Designing a minibinder against a hemerythrin-like protein

The target was a hemerythrin-like domain-containing protein from Gammaproteobacteria, possibly one domain of a longer chain.

Target sequence: MNAIDFLIREHERVKQRFLDISDESHREETRKKMFNELCMELIRHEKMEHKVWYPHFKNDDRLDDTVRHLLTEEKHAEQAIRQFDDIKTVAAWERKFNKLMDDVIHHAEEEEQKLFPKVRKLLTEEELEQIGKDMRQFKRQYPKDLH

Starting binder, 69 residues: GIEELLRRLRGKRRSTRILVALLEDFLERAERNGDPRADEIRRKLDYKEGKLREVRARIAAAERERAAQ

The predicted pose of the binder on its target:
Amino acid sequence: MNAIDFLIREHERVKQRFLDISDESHREETRKKMFNELCMELIRHEKMEHKVWYPHFKNDDRLDDTVRHLLTEEKHAEQAIRQFDDIKTVAAWERKFNKLMDDVIHHAEEEEQKLFPKVRKLLTEEELEQIGKDMRQFKRQYPKDLH
Amino acid sequence: GIEELLRRLRGKRRSTRILVALLEDFLERAERNGDPRADEIRRKLDYKEGKLREVRARIAAAERERAAQ
């Protein structure tokens, strides 16, 4: 599986996780547990992108502004995740959760719409397949539930 | 106050629209692929569309109340 197809599949899994957490049939305790698991997966996904994905494009003049913007969004998402520890009410948690959901989904769509078409013009299928292998190896070495 | 209520309702509208858009995307793919889960996705979409209508009605009512003040 090439890197782009892998990332799109990862983004679909994240969207499904947001839908599941948003299901009002769940108890608050269950939703918070599911959310904490999603946050660990989001951090793992960001670390994979920083180590394996973005370095291929970071110094390319045609992609530099796009990659810088996407990295800024990821930094903001990570900061937002850390701020959940300060939240004391259900209503405040719901508002911050909805804001995070909006931001993460927007980020994934920007990557798919703005970055991936440009990358397909710059990298061969063989290069994308190798990066995809490196991504899977990274995630195998970085446990999703412990870090 | 009424301004805080409107702020909360508009936030709820935004998040509900996002969930509707996600369910629409998943439903389209499920129907195209013959996925048997399409009916469940349709039910979730209908539920969230109902919630979107409810929040829109609450916003309209709050806006009328504000205008009367």

The site was mostly helical, with the target's hydrophobic Leu19, Met101 and Ile105 lying among charged residues such as Glu12, Lys15 and Asp102, next to a loop carrying Asp23 and Glu24. The binder's first helix made most of the starting contacts, while its second reached the loop. All structures and binding effects described here were computed, not measured. Each round altered the template, meaning the best design up to that point.

1. Tryptophan in place of Phe26, with lysine in place of Arg37, was predicted to impair binding. Phe26, on the first helix, had rested against the target's Gln16 and Leu19, whereas Arg37, on the second, had no lasting contact. The variant could not be placed reliably, leaving the cause open.

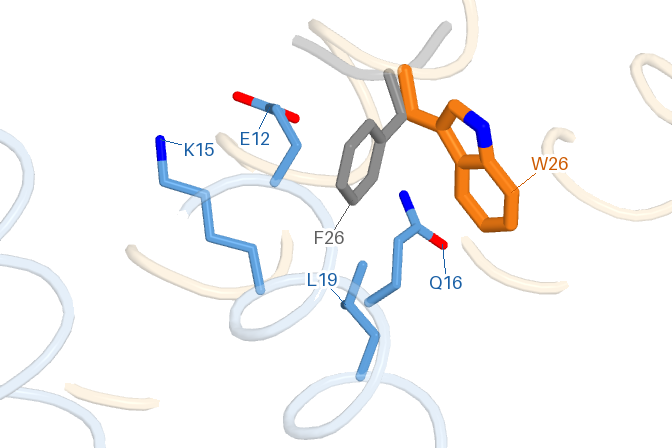
Tryptophan in place of Phe26 near target Glu12, Lys15, Gln16 and Leu19, with the old side chain gray, the new one orange and target residues blue. Throughout, dashed lines are the polar contacts of just the one model drawn; only those that persist from model to model count as bonds in the text.

2. Methionine in place of Arg8 left predicted binding about the same, and the template stood. This first-helix arginine had only grazed the target's Arg95, and methionine found no regular partner, so little was lost or gained.

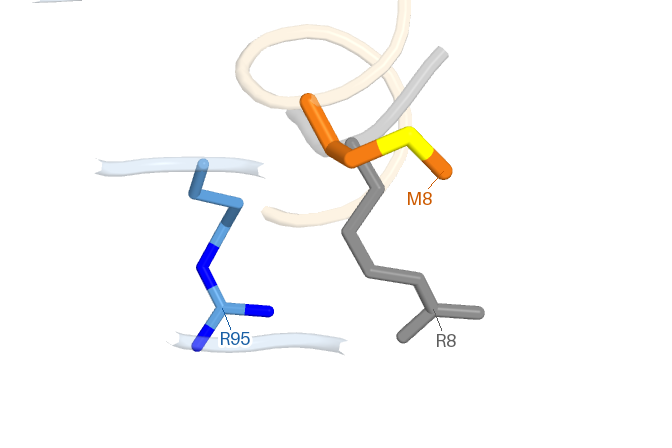
Methionine in place of Arg8, beside target Arg95.

3. Tyrosine in place of Gly11 and tryptophan in place of Phe26 were together predicted to impair binding. Both added bulk to the first helix, one where glycine had no stable contact, the other against the target's Gln16 and Leu19. No dependable complex emerged to separate their effects.

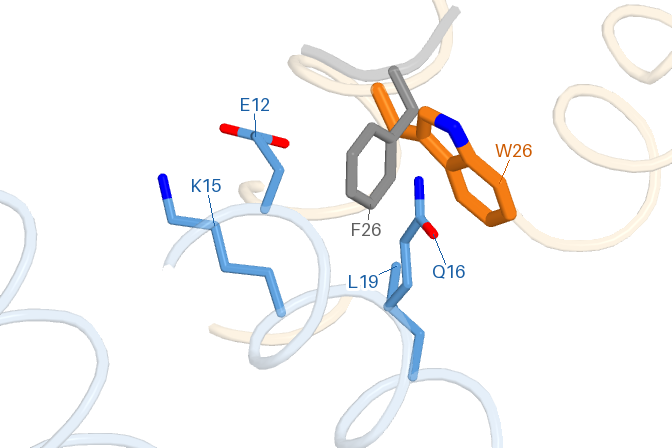
Tryptophan in place of Phe26, with target Glu12, Lys15, Gln16 and Leu19.

4. With lysine in place of Ile18 and threonine in place of Leu22, the prediction was impaired binding. From the first helix, Ile18 had touched the target's Asp102, and Leu22 its Lys15, Leu19 and Ile105. Losing hydrophobic surface may have hurt, though the variant's placement was too uncertain to tell.

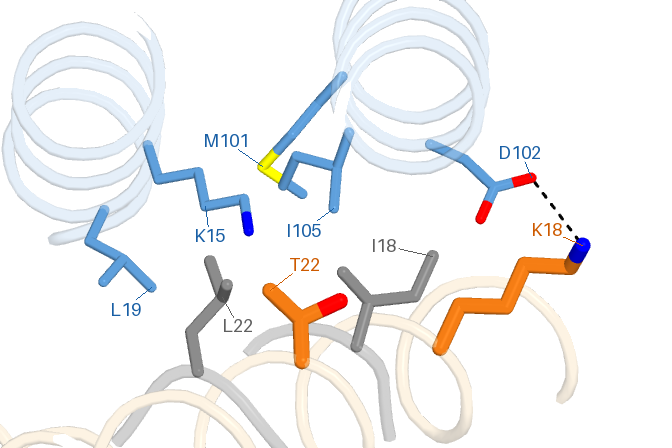
Lysine in place of Ile18 and threonine in place of Leu22, near target Lys15, Leu19, Asp102 and Ile105.

5. Tryptophan in place of Leu22, paired with asparagine in place of Arg29, was predicted to impair binding. The pair enlarged a packed side chain and removed the charge behind a salt bridge to the target's Glu12. Either could explain why the binder found no convincing position.

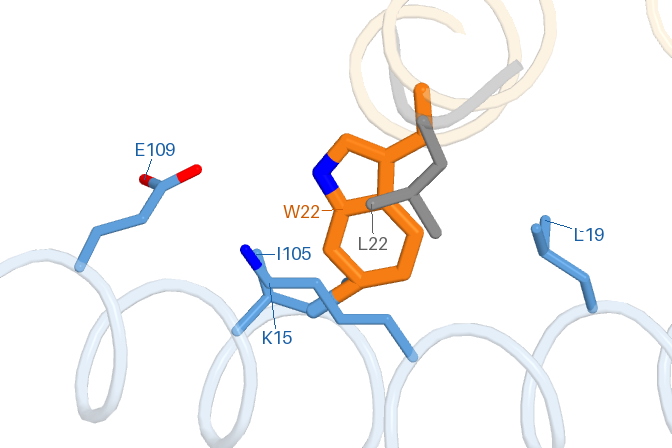
Tryptophan in place of Leu22, with target Lys15, Leu19, Ile105 and Glu109.

6. This round put isoleucine in place of both Arg8 and Leu23, which was predicted to impair binding. Arg8 had scarcely reached the target's Arg95, while Leu23 had leaned on its Leu19. Branching nearer the backbone might have disturbed that packing, but there was no trustworthy structure to check.

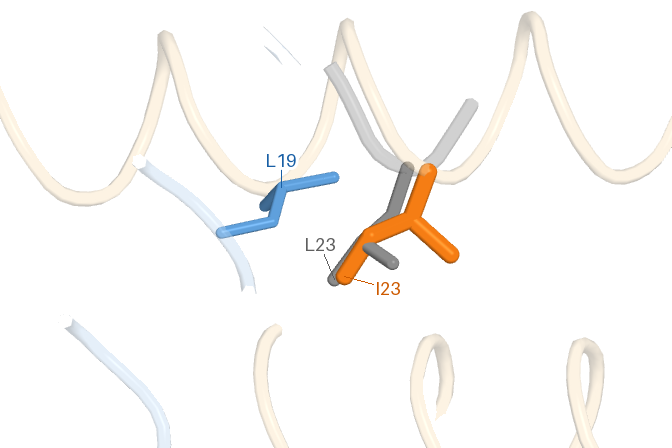
Isoleucine in place of Leu23, beside target Leu19.

7. Tyrosine in place of Gly11, on its own, was predicted to impair binding. Glycine had held no consistent contact, and the variant's position was unresolved, so the contacts offered no explanation. This change could have sufficed for the result of round 3.

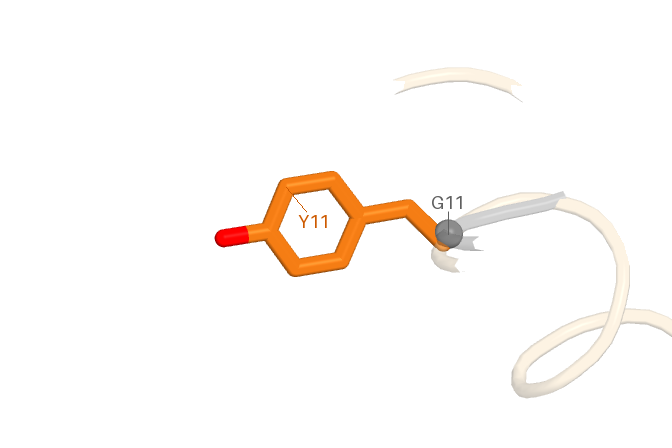
Tyrosine in place of Gly11, with no target residue near enough to draw.

8. For tryptophan in place of Leu22 and tyrosine in place of Leu23, impaired binding was predicted. Both leucines had touched the target's Leu19. Two large rings may have crowded that patch, although the new arrangement could not be modelled with confidence. The starting design remained the template.

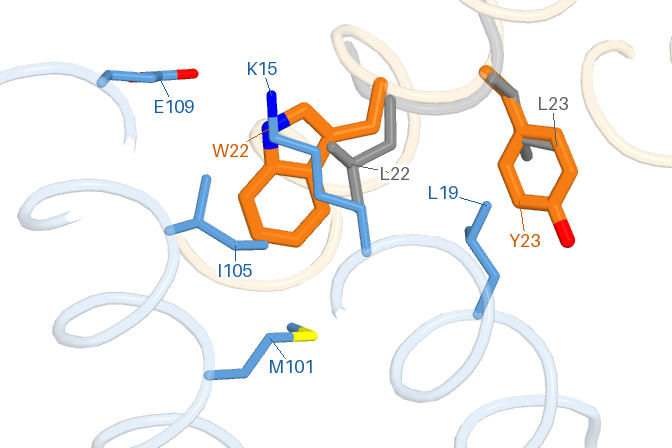
Tryptophan in place of Leu22 and tyrosine in place of Leu23, overlaid on the template's pose near target Lys15, Leu19, Met101 and Ile105.

9. Phenylalanine in place of Lys48 and arginine in place of Lys51 were predicted to improve binding, and both entered the template. These second-helix lysines had only brushed the target's Ser22 and Glu24. Now Phe48 lay against Ser22 and Arg51 formed a salt bridge with Glu24, suggesting that a broad ring and a longer-reaching positive group suited this edge, though neither was tested alone. Elsewhere, binder Ser15 gained a hydrogen bond to target Asp102, Ile18 reached target Ile105, and Lys44 paired with target Asp20.

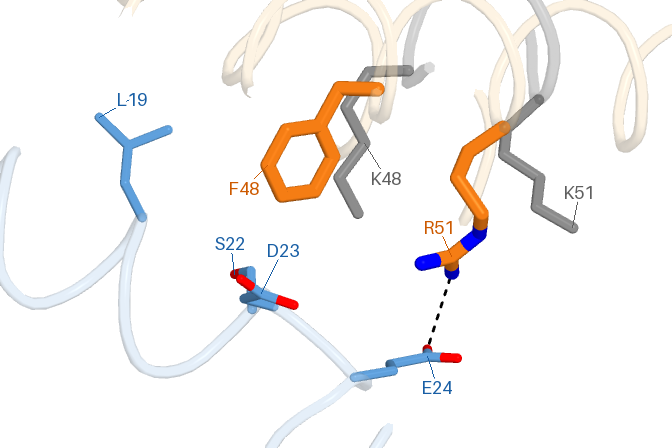
Phenylalanine in place of Lys48 and arginine in place of Lys51, near target Leu19, Ser22, Asp23 and Glu24.

10. Valine in place of Leu23, with isoleucine in place of Phe48, was predicted to impair binding severely. The old residues had covered the target's Leu19 and Ser22, respectively. Shorter, branched side chains perhaps fell short of them, but no reliable complex was obtained.

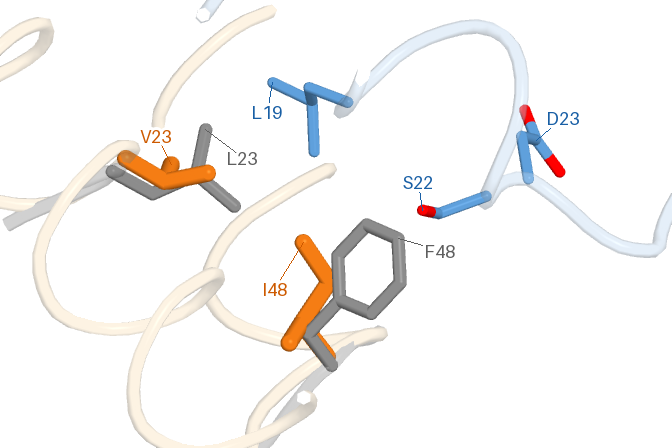
Valine in place of Leu23 and isoleucine in place of Phe48, near target Leu19, Ser22 and Asp23.

11. Leucine in place of Phe26 was predicted to impair binding greatly. In this template the ring had met the target's Glu12 and Leu19, and without it the binder had no well-defined position. Hydrophobicity alone seemed insufficient, pointing to a need for aromatic size or flatness.

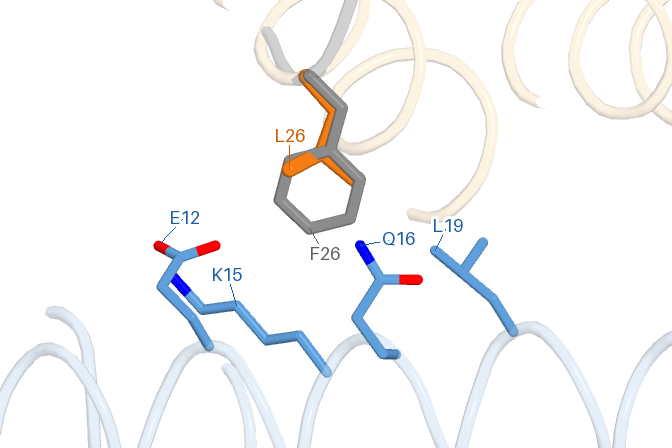
Leucine in place of Phe26, with target Glu12, Lys15, Gln16 and Leu19.

12. Isoleucine in place of Leu22 was predicted to improve binding and was carried forward. In the template, leucine had contacted only the target's Lys15, whereas isoleucine also reached its Ile105. As the two are isomers, shape probably made the difference. The gain came despite losing the salt bridge from binder Lys44 to target Asp20.

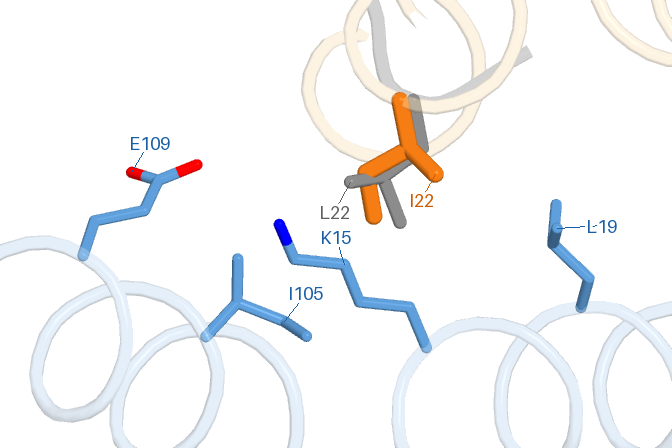
Isoleucine in place of Leu22, with target Lys15, Leu19, Ile105 and Glu109.

13. Leucine in place of Ile22 and lysine in place of Phe48, both starting residues, were predicted to impair binding sharply. Leu22 kept the target's Lys15 and Ile105 and added its Leu19. Lys48 traded the ring's packing against target Leu19 and Ser22 for a hydrogen bond to the Ser22 backbone, and binder Tyr47 gained one to target Glu24. The new contacts apparently could not replace the fit of the former pair.

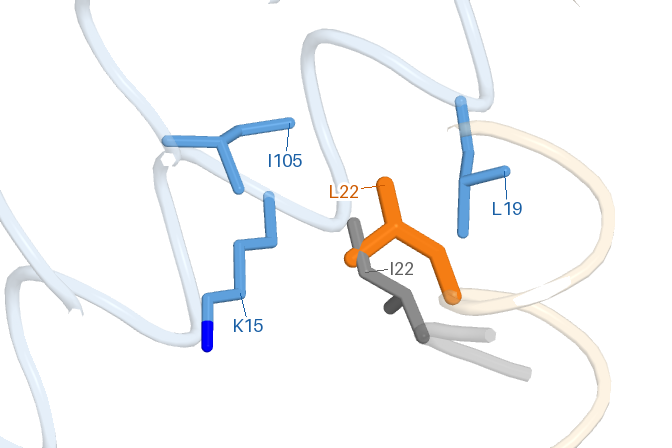
Leucine in place of Ile22, with target Lys15, Leu19 and Ile105.

14. Tryptophan in place of Phe26, as a single change, was predicted to improve binding and joined the template. Phenylalanine had by now touched only the target's Lys15. The larger indole spread across its Glu12, Lys15, Gln16 and Leu19, and Trp26 hydrogen-bonded to Glu12. Binder Arg8 also gained a salt bridge to target Glu94. In rounds 1 and 3, the accompanying changes or the older template may have masked this benefit.

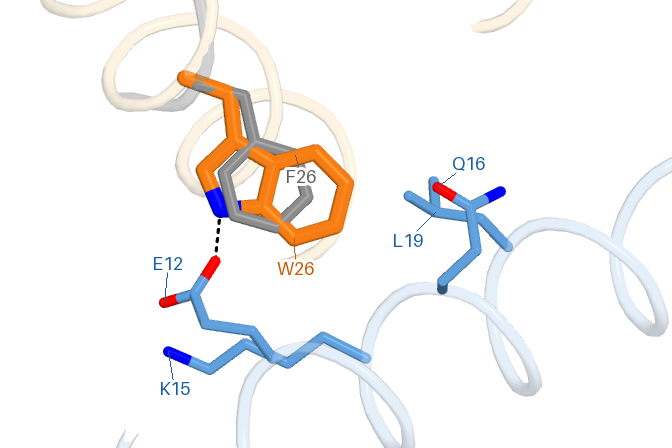
Tryptophan in place of Phe26, among target Glu12, Lys15, Gln16 and Leu19.

15. On the current template, tyrosine in place of Gly11 was predicted to impair binding. Glycine had skimmed the target's Asn98, and tyrosine pressed against both Asn98 and Lys99. However, binder Arg8 and Lys12 lost their salt bridges to target Glu94, so the ring may have nudged this end of the helix out of position.

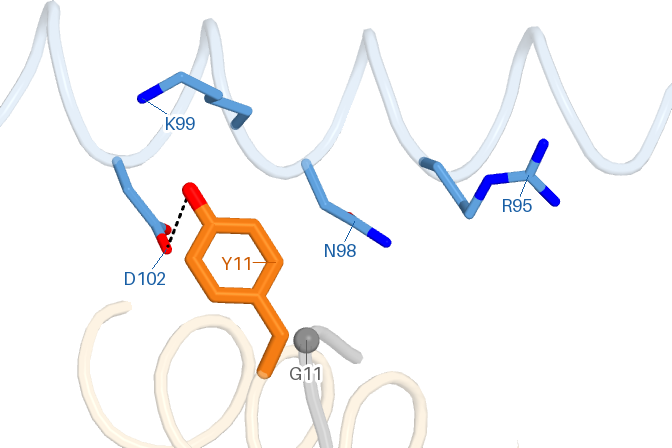
Tyrosine in place of Gly11, with target Arg95, Asn98, Lys99 and Asp102.

16. With valine in place of Phe48 and proline in place of Arg51, binding was predicted to be heavily impaired. The changes removed the ring lying on the target's Leu19 and Ser22 and the charge paired with its Glu24. Proline may also have distorted the second helix, but the modelled complex was too uncertain to say.

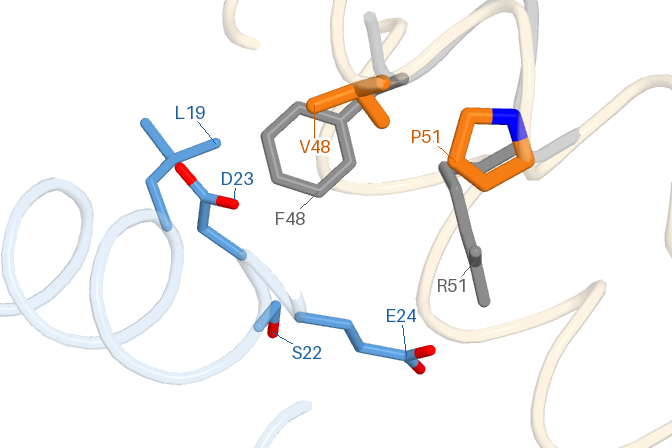
Valine in place of Phe48 and proline in place of Arg51, overlaid on the template's pose near target Leu19, Ser22, Asp23 and Glu24.

17. Tyrosine in place of Ile22 made little difference to predicted binding and was not kept. Isoleucine had touched the target's Lys15 and Ile105. Tyrosine left Ile105 and lay across Glu12, Lys15, Gln16 and Leu19, hydrogen-bonding to Glu12 and Gln16. Binder Lys44 regained target Asp20, but Glu4 lost target Arg95, and Arg8 lost target Ala91 and Glu94. Gains and losses seemingly cancelled.

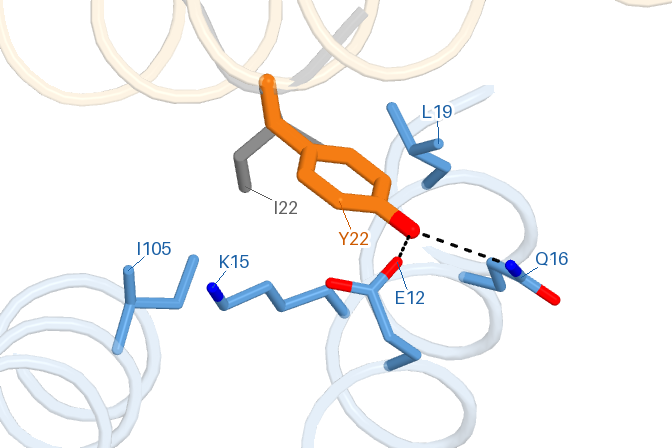
Tyrosine in place of Ile22, with target Glu12, Lys15, Gln16, Leu19 and Ile105.

18. Aspartate in place of Arg8 and serine in place of Asp25 were predicted to improve binding, and both were kept. Arg8 had paired with the target's Glu94 while lying against its Ala91 and like-charged Arg95. Asp8 formed a salt bridge with Arg95 instead, although binder Lys12 lost its own to Glu94. Neither residue at first-helix position 25 held a lasting contact, making the charge reversal the likelier cause, though it was not isolated.

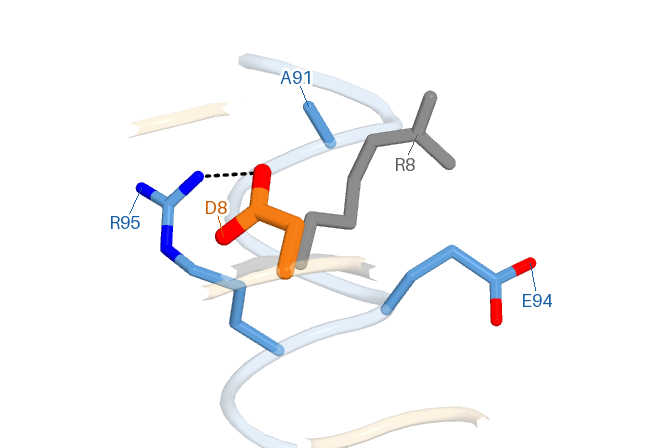
Aspartate in place of Arg8, with target Ala91, Glu94 and Arg95.

The design from round 18 was the best overall and was predicted to bind far better than the start. It carried Asp8, Ile22, Ser25, Trp26, Phe48 and Arg51.

Final binder: GIEELLRDLRGKRRSTRILVAILESWLERAERNGDPRADEIRRKLDYFEGRLREVRARIAAAERERAAQ

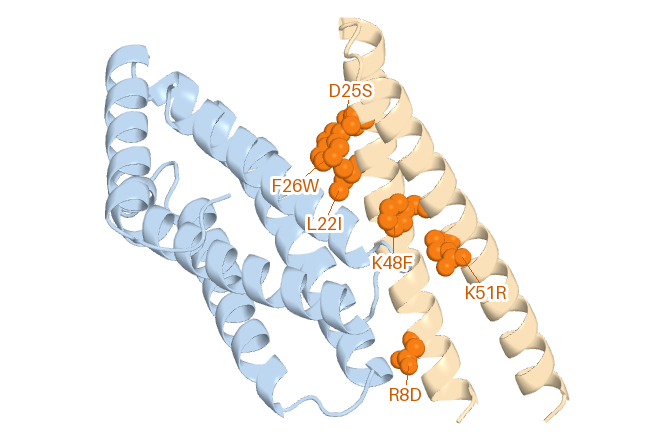
The final complex, with the target pale blue, the binder pale orange and side chains that differ from the start as orange spheres.

The predictions favored a hydrophobic center, with binder Ile18, Leu19, Ile22 and Leu23 covering the target's Leu19, Met101 and Ile105. Single changes supported isoleucine over leucine at position 22, where tyrosine did about as well as isoleucine, and a large aromatic, preferably tryptophan, at 26. Paired changes supported phenylalanine at 48, against target Leu19 and Ser22.

Around that center, the favored design matched charges: binder Glu4 and Asp8 faced target Arg95, Lys12 and Arg51 faced target Glu24, Arg14 faced target Asp102, and Arg29 faced target Glu12. Binder Ser15 added hydrogen bonds to target Asn98 and Asp102. The predictions argued against tyrosine at 11 and leucine at 26 and, from combined changes only, against replacing Leu23 or Phe48, putting lysine at 18 with threonine at 22, tryptophan at 22, or proline at 51.